The target is a glutaredoxin family protein from Betaproteobacteria.

Target sequence: MRLTLLSRTYCHLCHEMEQQVRARLPQGWGLEVVDIDQHPQLESQYDEQVPVLLAGEQELFHHFFDPAQWQAFLGRRGIG

Starting minibinder: GFSPKQRRLMEAFRRVIRENPGGSAREILEAMKKEIEEGDFVSLSEEEFREVMRELKREFPEQKVRSALGLAFSYLLSLKRQ

Every structure and binding outcome here is a computed prediction, and none has been measured in an experiment.

## Variant 1: positions 26 and 74

Do glutamate in place of the binder's Arg26 and isoleucine in place of Ser74 weaken binding?

Result: Yes, predicted binding weakens, and the starting design remains the running best. Glu26, in helix 2, still rests against target Tyr10. Ile74, in helix 4, reaches beyond target Leu13 to Cys11 and Val50. However, binder Arg54 loses its salt bridge to target Glu48, and binder Leu77 leaves target Leu13. Either substitution could be responsible.

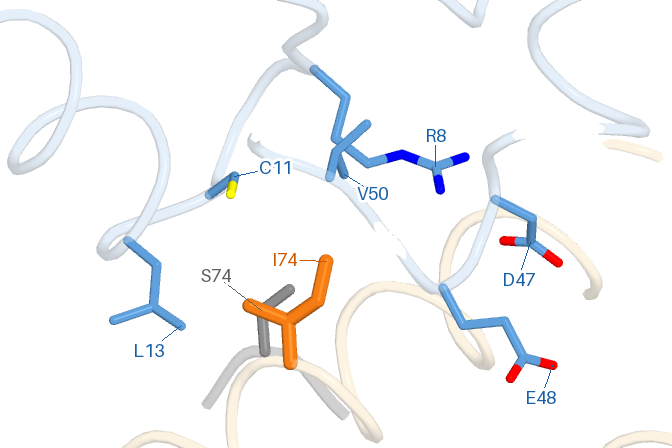
Isoleucine (orange) in place of Ser74 (gray), with target residues including Cys11, Leu13 and Val50 in blue. Only one of the repeated predictions is pictured each time, with dashes for its possible hydrogen bonds; the text counts only contacts that most of the models share.

## Variant 2: position 71

How does lysine in place of the binder's Leu71 look for binding?

Result: Very poor; modelled binding deteriorates sharply. Leu71, in helix 4, nestles against target Arg8, Tyr10 and Cys11, whereas the lysine variant cannot be placed reliably. Trading a hydrophobic contact for a positive charge near arginine is probably costly, and leucine stays.

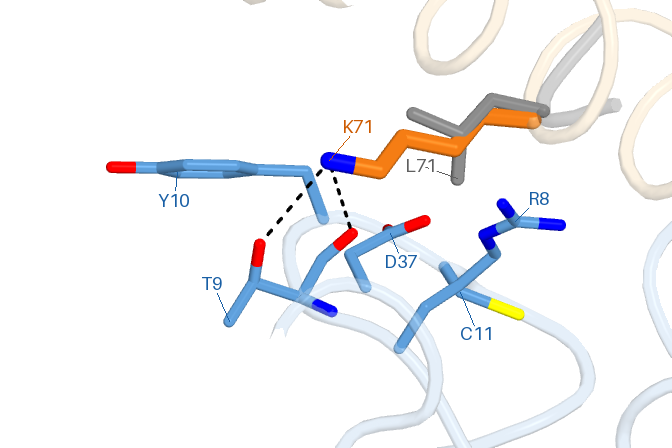
Lysine in place of Leu71, with target Arg8, Tyr10 and Cys11.

## Variant 3: position 78

With glutamate in place of Ser78, is the binder likely to gain or lose affinity?

Result: It is predicted to gain a great deal, and becomes the running best. Serine at this helix 4 position touches only target Leu13. Glutamate keeps that contact while also lying against target His12 and hydrogen bonding to it. Its longer reach and hydrogen bond acceptors apparently outweigh the like charge of nearby target Glu16.

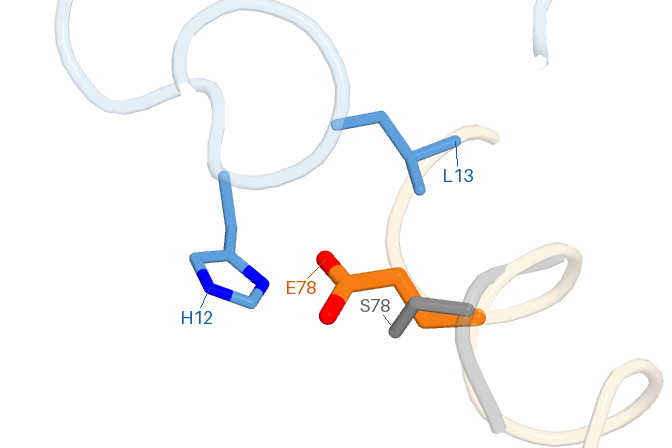
Glutamate in place of Ser78, with target His12 and Leu13.

## Variant 4: position 26

Does lysine in place of the binder's Arg26 favor binding or disfavor it?

Result: Neither, the prediction suggests, so arginine stays. Both long, positive side chains lie against target Tyr10, and they seem to serve about equally well.

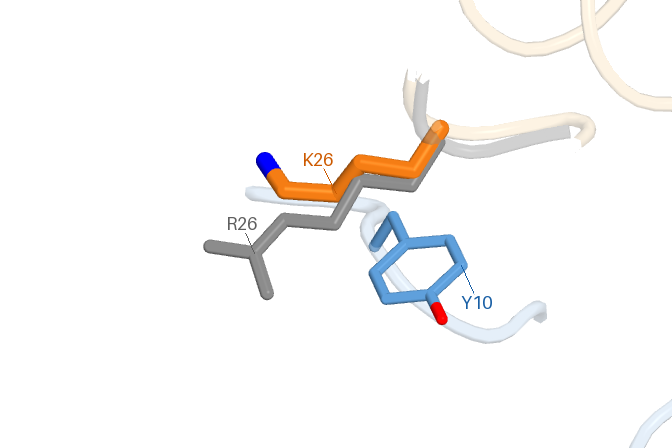
Lysine in place of Arg26, with target Tyr10.

## Variant 5: position 70

Does leucine in place of the binder's Gly70 weaken binding?

Result: Yes, predicted binding is far weaker, and glycine stays. Gly70, in helix 4, just grazes target Arg8 and Asp47. With leucine, no dependable bound arrangement emerges, perhaps because the helix passes too close to the target to fit a bulky side chain comfortably.

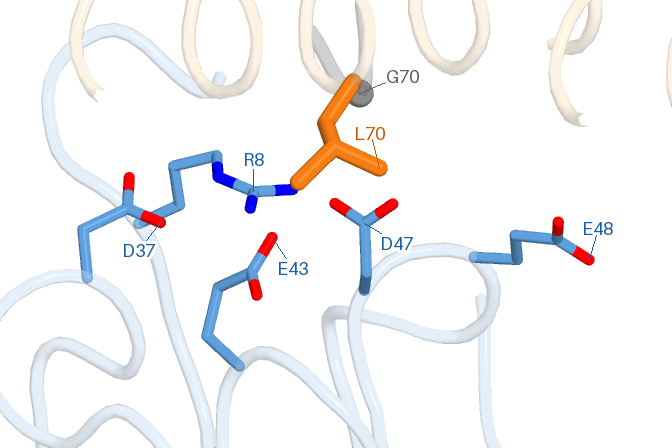
Leucine in place of Gly70, laid onto the earlier design's pose, with target Arg8, Asp47 and Glu48.

## Variant 6: position 77

How does lysine in place of the binder's Leu77 look for binding?

Result: Very poor; computed binding falls steeply, so leucine stays. Leu77, in helix 4, leans on target His63. Lysine keeps that contact and adds hydrogen bonds to the target's His63 and Glu48 backbone. Those bonds may not repay the cost of drawing a charged group out of water.

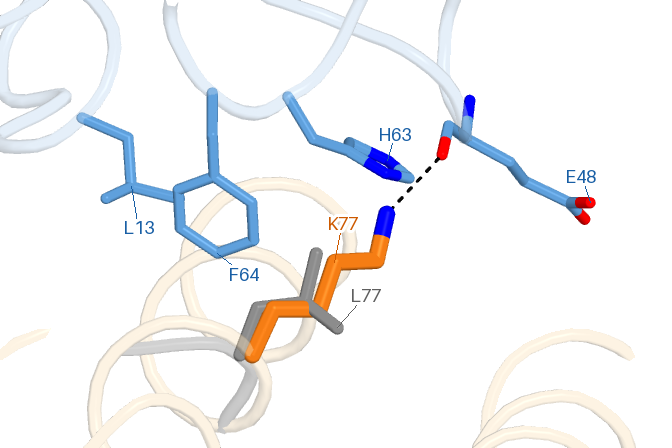
Lysine in place of Leu77, with target Glu48 and His63.

## Variant 7: position 78

With threonine in place of Glu78, is the binder likely to gain or lose affinity?

Result: It is expected to lose a great deal, and glutamate stays. Threonine gives up both the hydrogen bond and the packing with target His12, and only brushes Leu13. This short, branched side chain seems unable to span the gap.

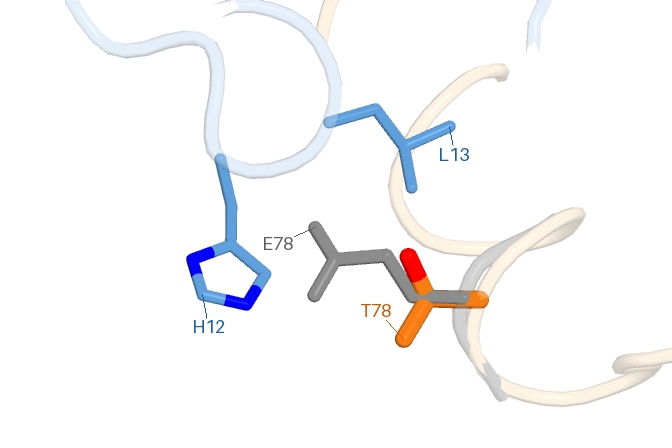
Threonine in place of Glu78, with target His12 and Leu13.

## Variant 8: positions 71 and 78

Do tyrosine in place of the binder's Leu71 and isoleucine in place of Glu78 favor binding or disfavor it?

Result: They strongly disfavor predicted binding, and neither is kept. The modelled complex is too uncertain to show new contacts. Tyrosine may crowd leucine's site at target Arg8, Tyr10 and Cys11, and isoleucine's side chain cannot hydrogen bond to target His12, but the effects cannot be separated.

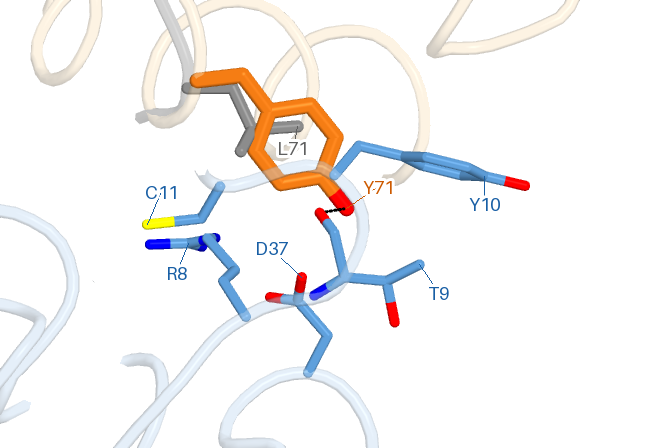
Tyrosine in place of Leu71, with target Arg8, Tyr10 and Cys11.

## Variant 9: positions 26 and 55

Do lysine in place of the binder's Arg26 and alanine in place of Glu55 weaken binding?

Result: No, predicted binding strengthens, and both enter the running best. Lys26 keeps the contact with target Tyr10, while position 55, in helix 3, has no lasting target contact before or after. Elsewhere, binder Glu78 no longer sits close to the like charge of target Glu16. Since Lys26 alone makes little difference, Ala55 probably contributes, though its contacts do not explain how.

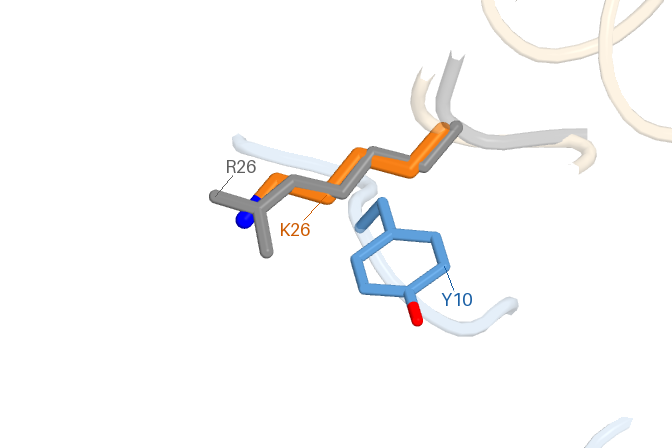
Lysine in place of Arg26, with target Tyr10.

## Variant 10: position 66

How does isoleucine in place of the binder's Arg66 look for binding?

Result: Very poor; modelled binding drops heavily, and arginine stays. Arg66, in helix 4, forms a salt bridge with target Glu43. Uncharged isoleucine cannot do that, which may be why this variant finds no convincing position on the target.

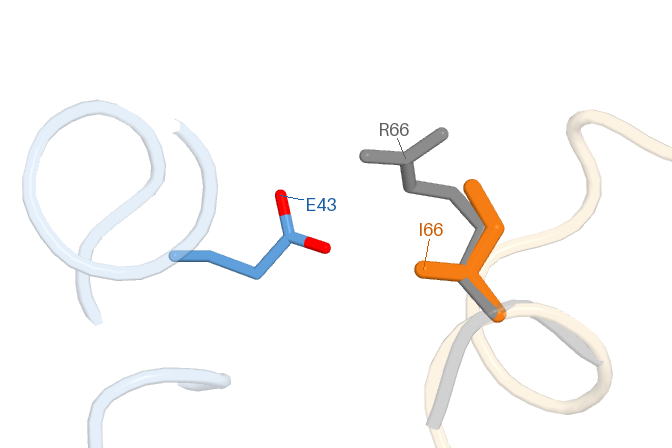
Isoleucine in place of Arg66, laid onto the earlier design's pose, with target Glu43.

## Variant 11: positions 57 and 81

With arginine in place of Lys57 and valine in place of Arg81, is the binder likely to gain or lose affinity?

Result: It is predicted to lose affinity, so neither is kept. In helix 3, Arg57 retains the salt bridge to target Asp47 and adds one to Glu43, but approaches the target's positive Arg8. In helix 4, Val81 still touches target Phe64 but forfeits the salt bridge to Glu16. The repulsion, the missing bridge or both could be to blame.

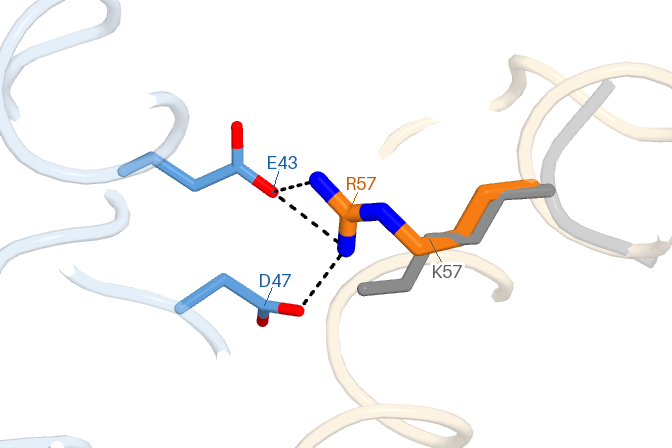
Arginine in place of Lys57, with target Glu43 and Asp47.

## Variant 12: positions 53 and 78

Do leucine in place of the binder's Met53 and serine in place of Glu78 favor binding or disfavor it?

Result: They disfavor computed binding, and the running best stands. Position 53, in helix 3, loses its faint contact with target Glu48. Ser78 keeps target Leu13 but lets go of His12. That loss fits the earlier results at position 78, although Leu53 may also matter.

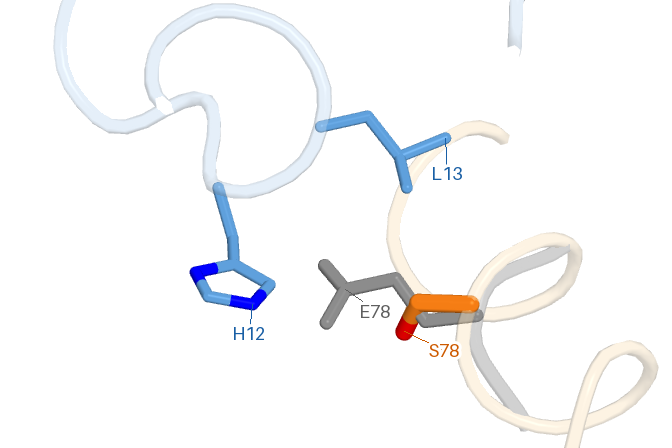
Serine in place of Glu78, with target His12 and Leu13.

## Variant 13: position 70

Now that the binder carries Lys26 and Ala55, does leucine in place of Gly70 weaken binding?

Result: Yes, predicted binding weakens, and glycine stays. Where glycine only skims the surface, leucine this time settles against target Arg8, Asp47 and Glu48. Binder Arg66 gains a salt bridge to target Asp47, but binder Ser67 loses its hydrogen bond to target Asp37. The added bulk may nudge helix 4 out of position.

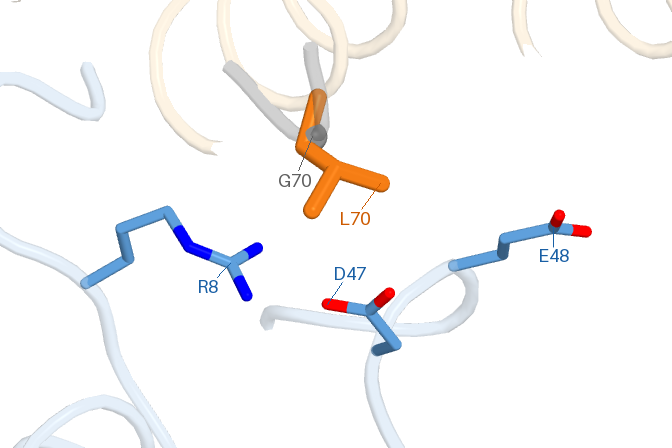
Leucine in place of Gly70, with target Arg8, Asp47 and Glu48.

## Variant 14: position 74

How does leucine in place of the binder's Ser74 look for binding?

Result: Poor; modelled binding deteriorates, so serine stays. Serine lightly touches target Cys11, Leu13 and Val50, while leucine presses against Cys11, Glu48 and Val50. Target Glu48 gains a salt bridge with binder Lys57 but loses its bridge with Arg54 and its packing with Arg50. Binder Ser67 also loses its hydrogen bond to target Asp37. A larger side chain here seems to disturb the surrounding contacts.

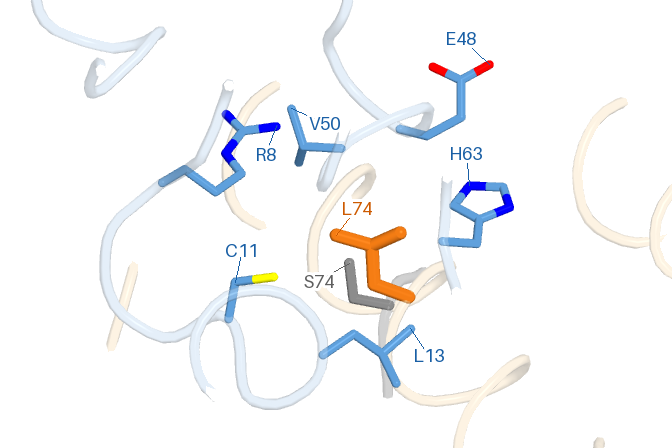
Leucine in place of Ser74, with target Cys11, Leu13, Glu48 and Val50.

## Variant 15: positions 57 and 66

With leucine in place of Lys57 and glutamate in place of Arg66, is the binder likely to gain or lose affinity?

Result: A large loss is predicted, and neither is kept. The original residues form salt bridges with target Asp47 and Glu43, respectively, while the variant yields no trustworthy complex. Removing one positive charge and reversing another probably suits this acidic surface badly.

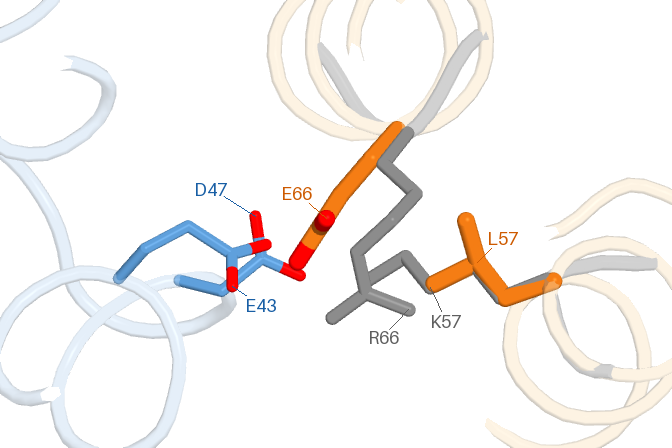
Glutamate in place of Arg66 and leucine in place of Lys57, laid onto the earlier design's pose, with target Glu43 and Asp47.

## Variant 16: position 77

Does tryptophan in place of the binder's Leu77 favor binding or disfavor it?

Result: It strongly disfavors predicted binding, and leucine stays. Leucine touches target Leu13 and His63, whereas tryptophan meets His63 and Phe64. Together with the lysine result, this suggests a site suited to a hydrophobic side chain of moderate size.

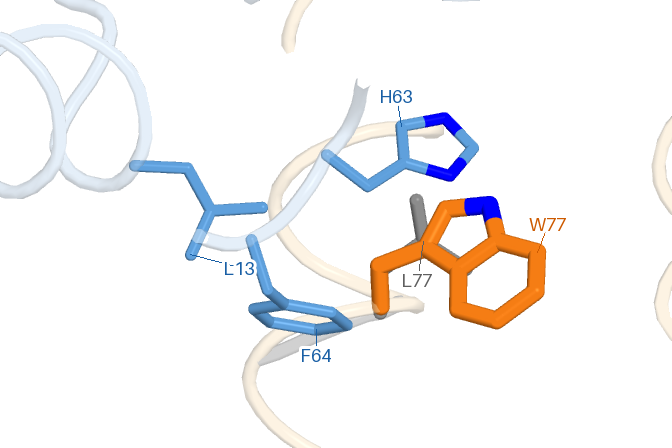
Tryptophan in place of Leu77, with target Leu13, His63 and Phe64.

## Variant 17: position 25

Does lysine in place of the binder's Ala25 weaken binding?

Result: No, computed binding strengthens, and this becomes the running best. Ala25, in helix 2, makes no consistent contact. Lysine reaches the target, hydrogen bonding to Thr9, lying against Tyr10 and forming a salt bridge with Asp37. Binder Gln63 and Ser67 also gain hydrogen bonds to target Asp37 and Arg8, respectively. Both length and positive charge plausibly help.

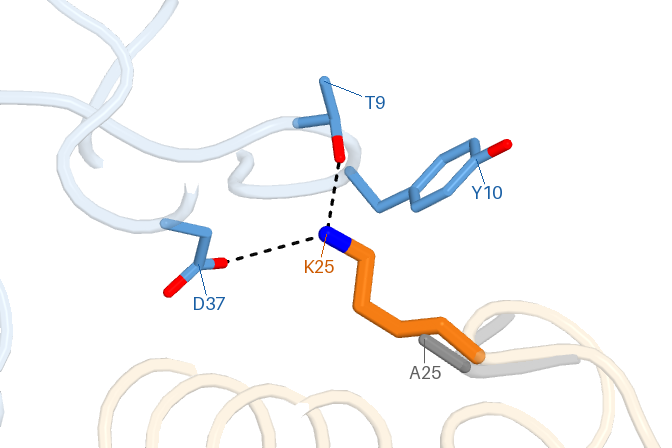
Lysine in place of Ala25, with target Thr9, Tyr10 and Asp37.

## What this target wants

The best design overall carries Lys25, Lys26, Ala55 and Glu78. It is predicted to bind far better than the starting design, with a confidently modelled interface.

Final sequence: GFSPKQRRLMEAFRRVIRENPGGSKKEILEAMKKEIEEGDFVSLSEEEFREVMRALKREFPEQKVRSALGLAFSYLLELKRQ

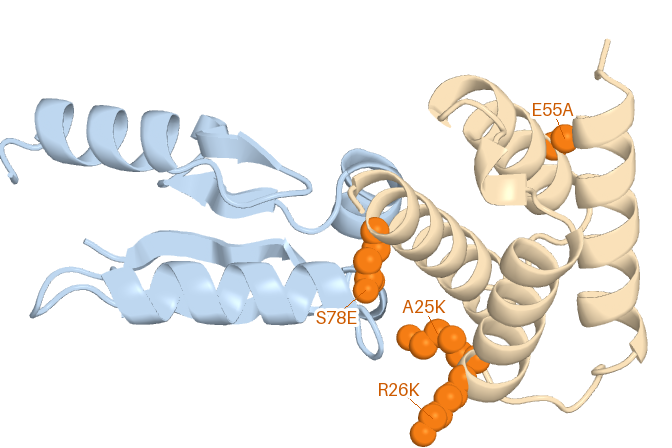
The final complex, with the target pale blue, the binder pale orange and side chains that differ from the start as orange spheres.

The predictions favor long, positive binder side chains facing the target's acidic residues: Lys25 at Asp37, Arg50 and Arg54 at Glu48, Lys57 at Asp47, Arg66 at Glu43, and Arg81 at Glu16. Binder position 78 instead does best with glutamate, which reaches target His12. Binder Gln63 and Ser67 supply hydrogen bonds around target Asp37, and either lysine or arginine at position 26 can cover target Tyr10.

The predictions also favor leucine at binder positions 71 and 77, and small residues at 70 and 74. They argue against lysine at either leucine site, extra bulk at 70, 74 or 77, and giving up Arg66 or Glu78. Added contacts alone are a poor guide, since several variants gain them and still lose predicted affinity.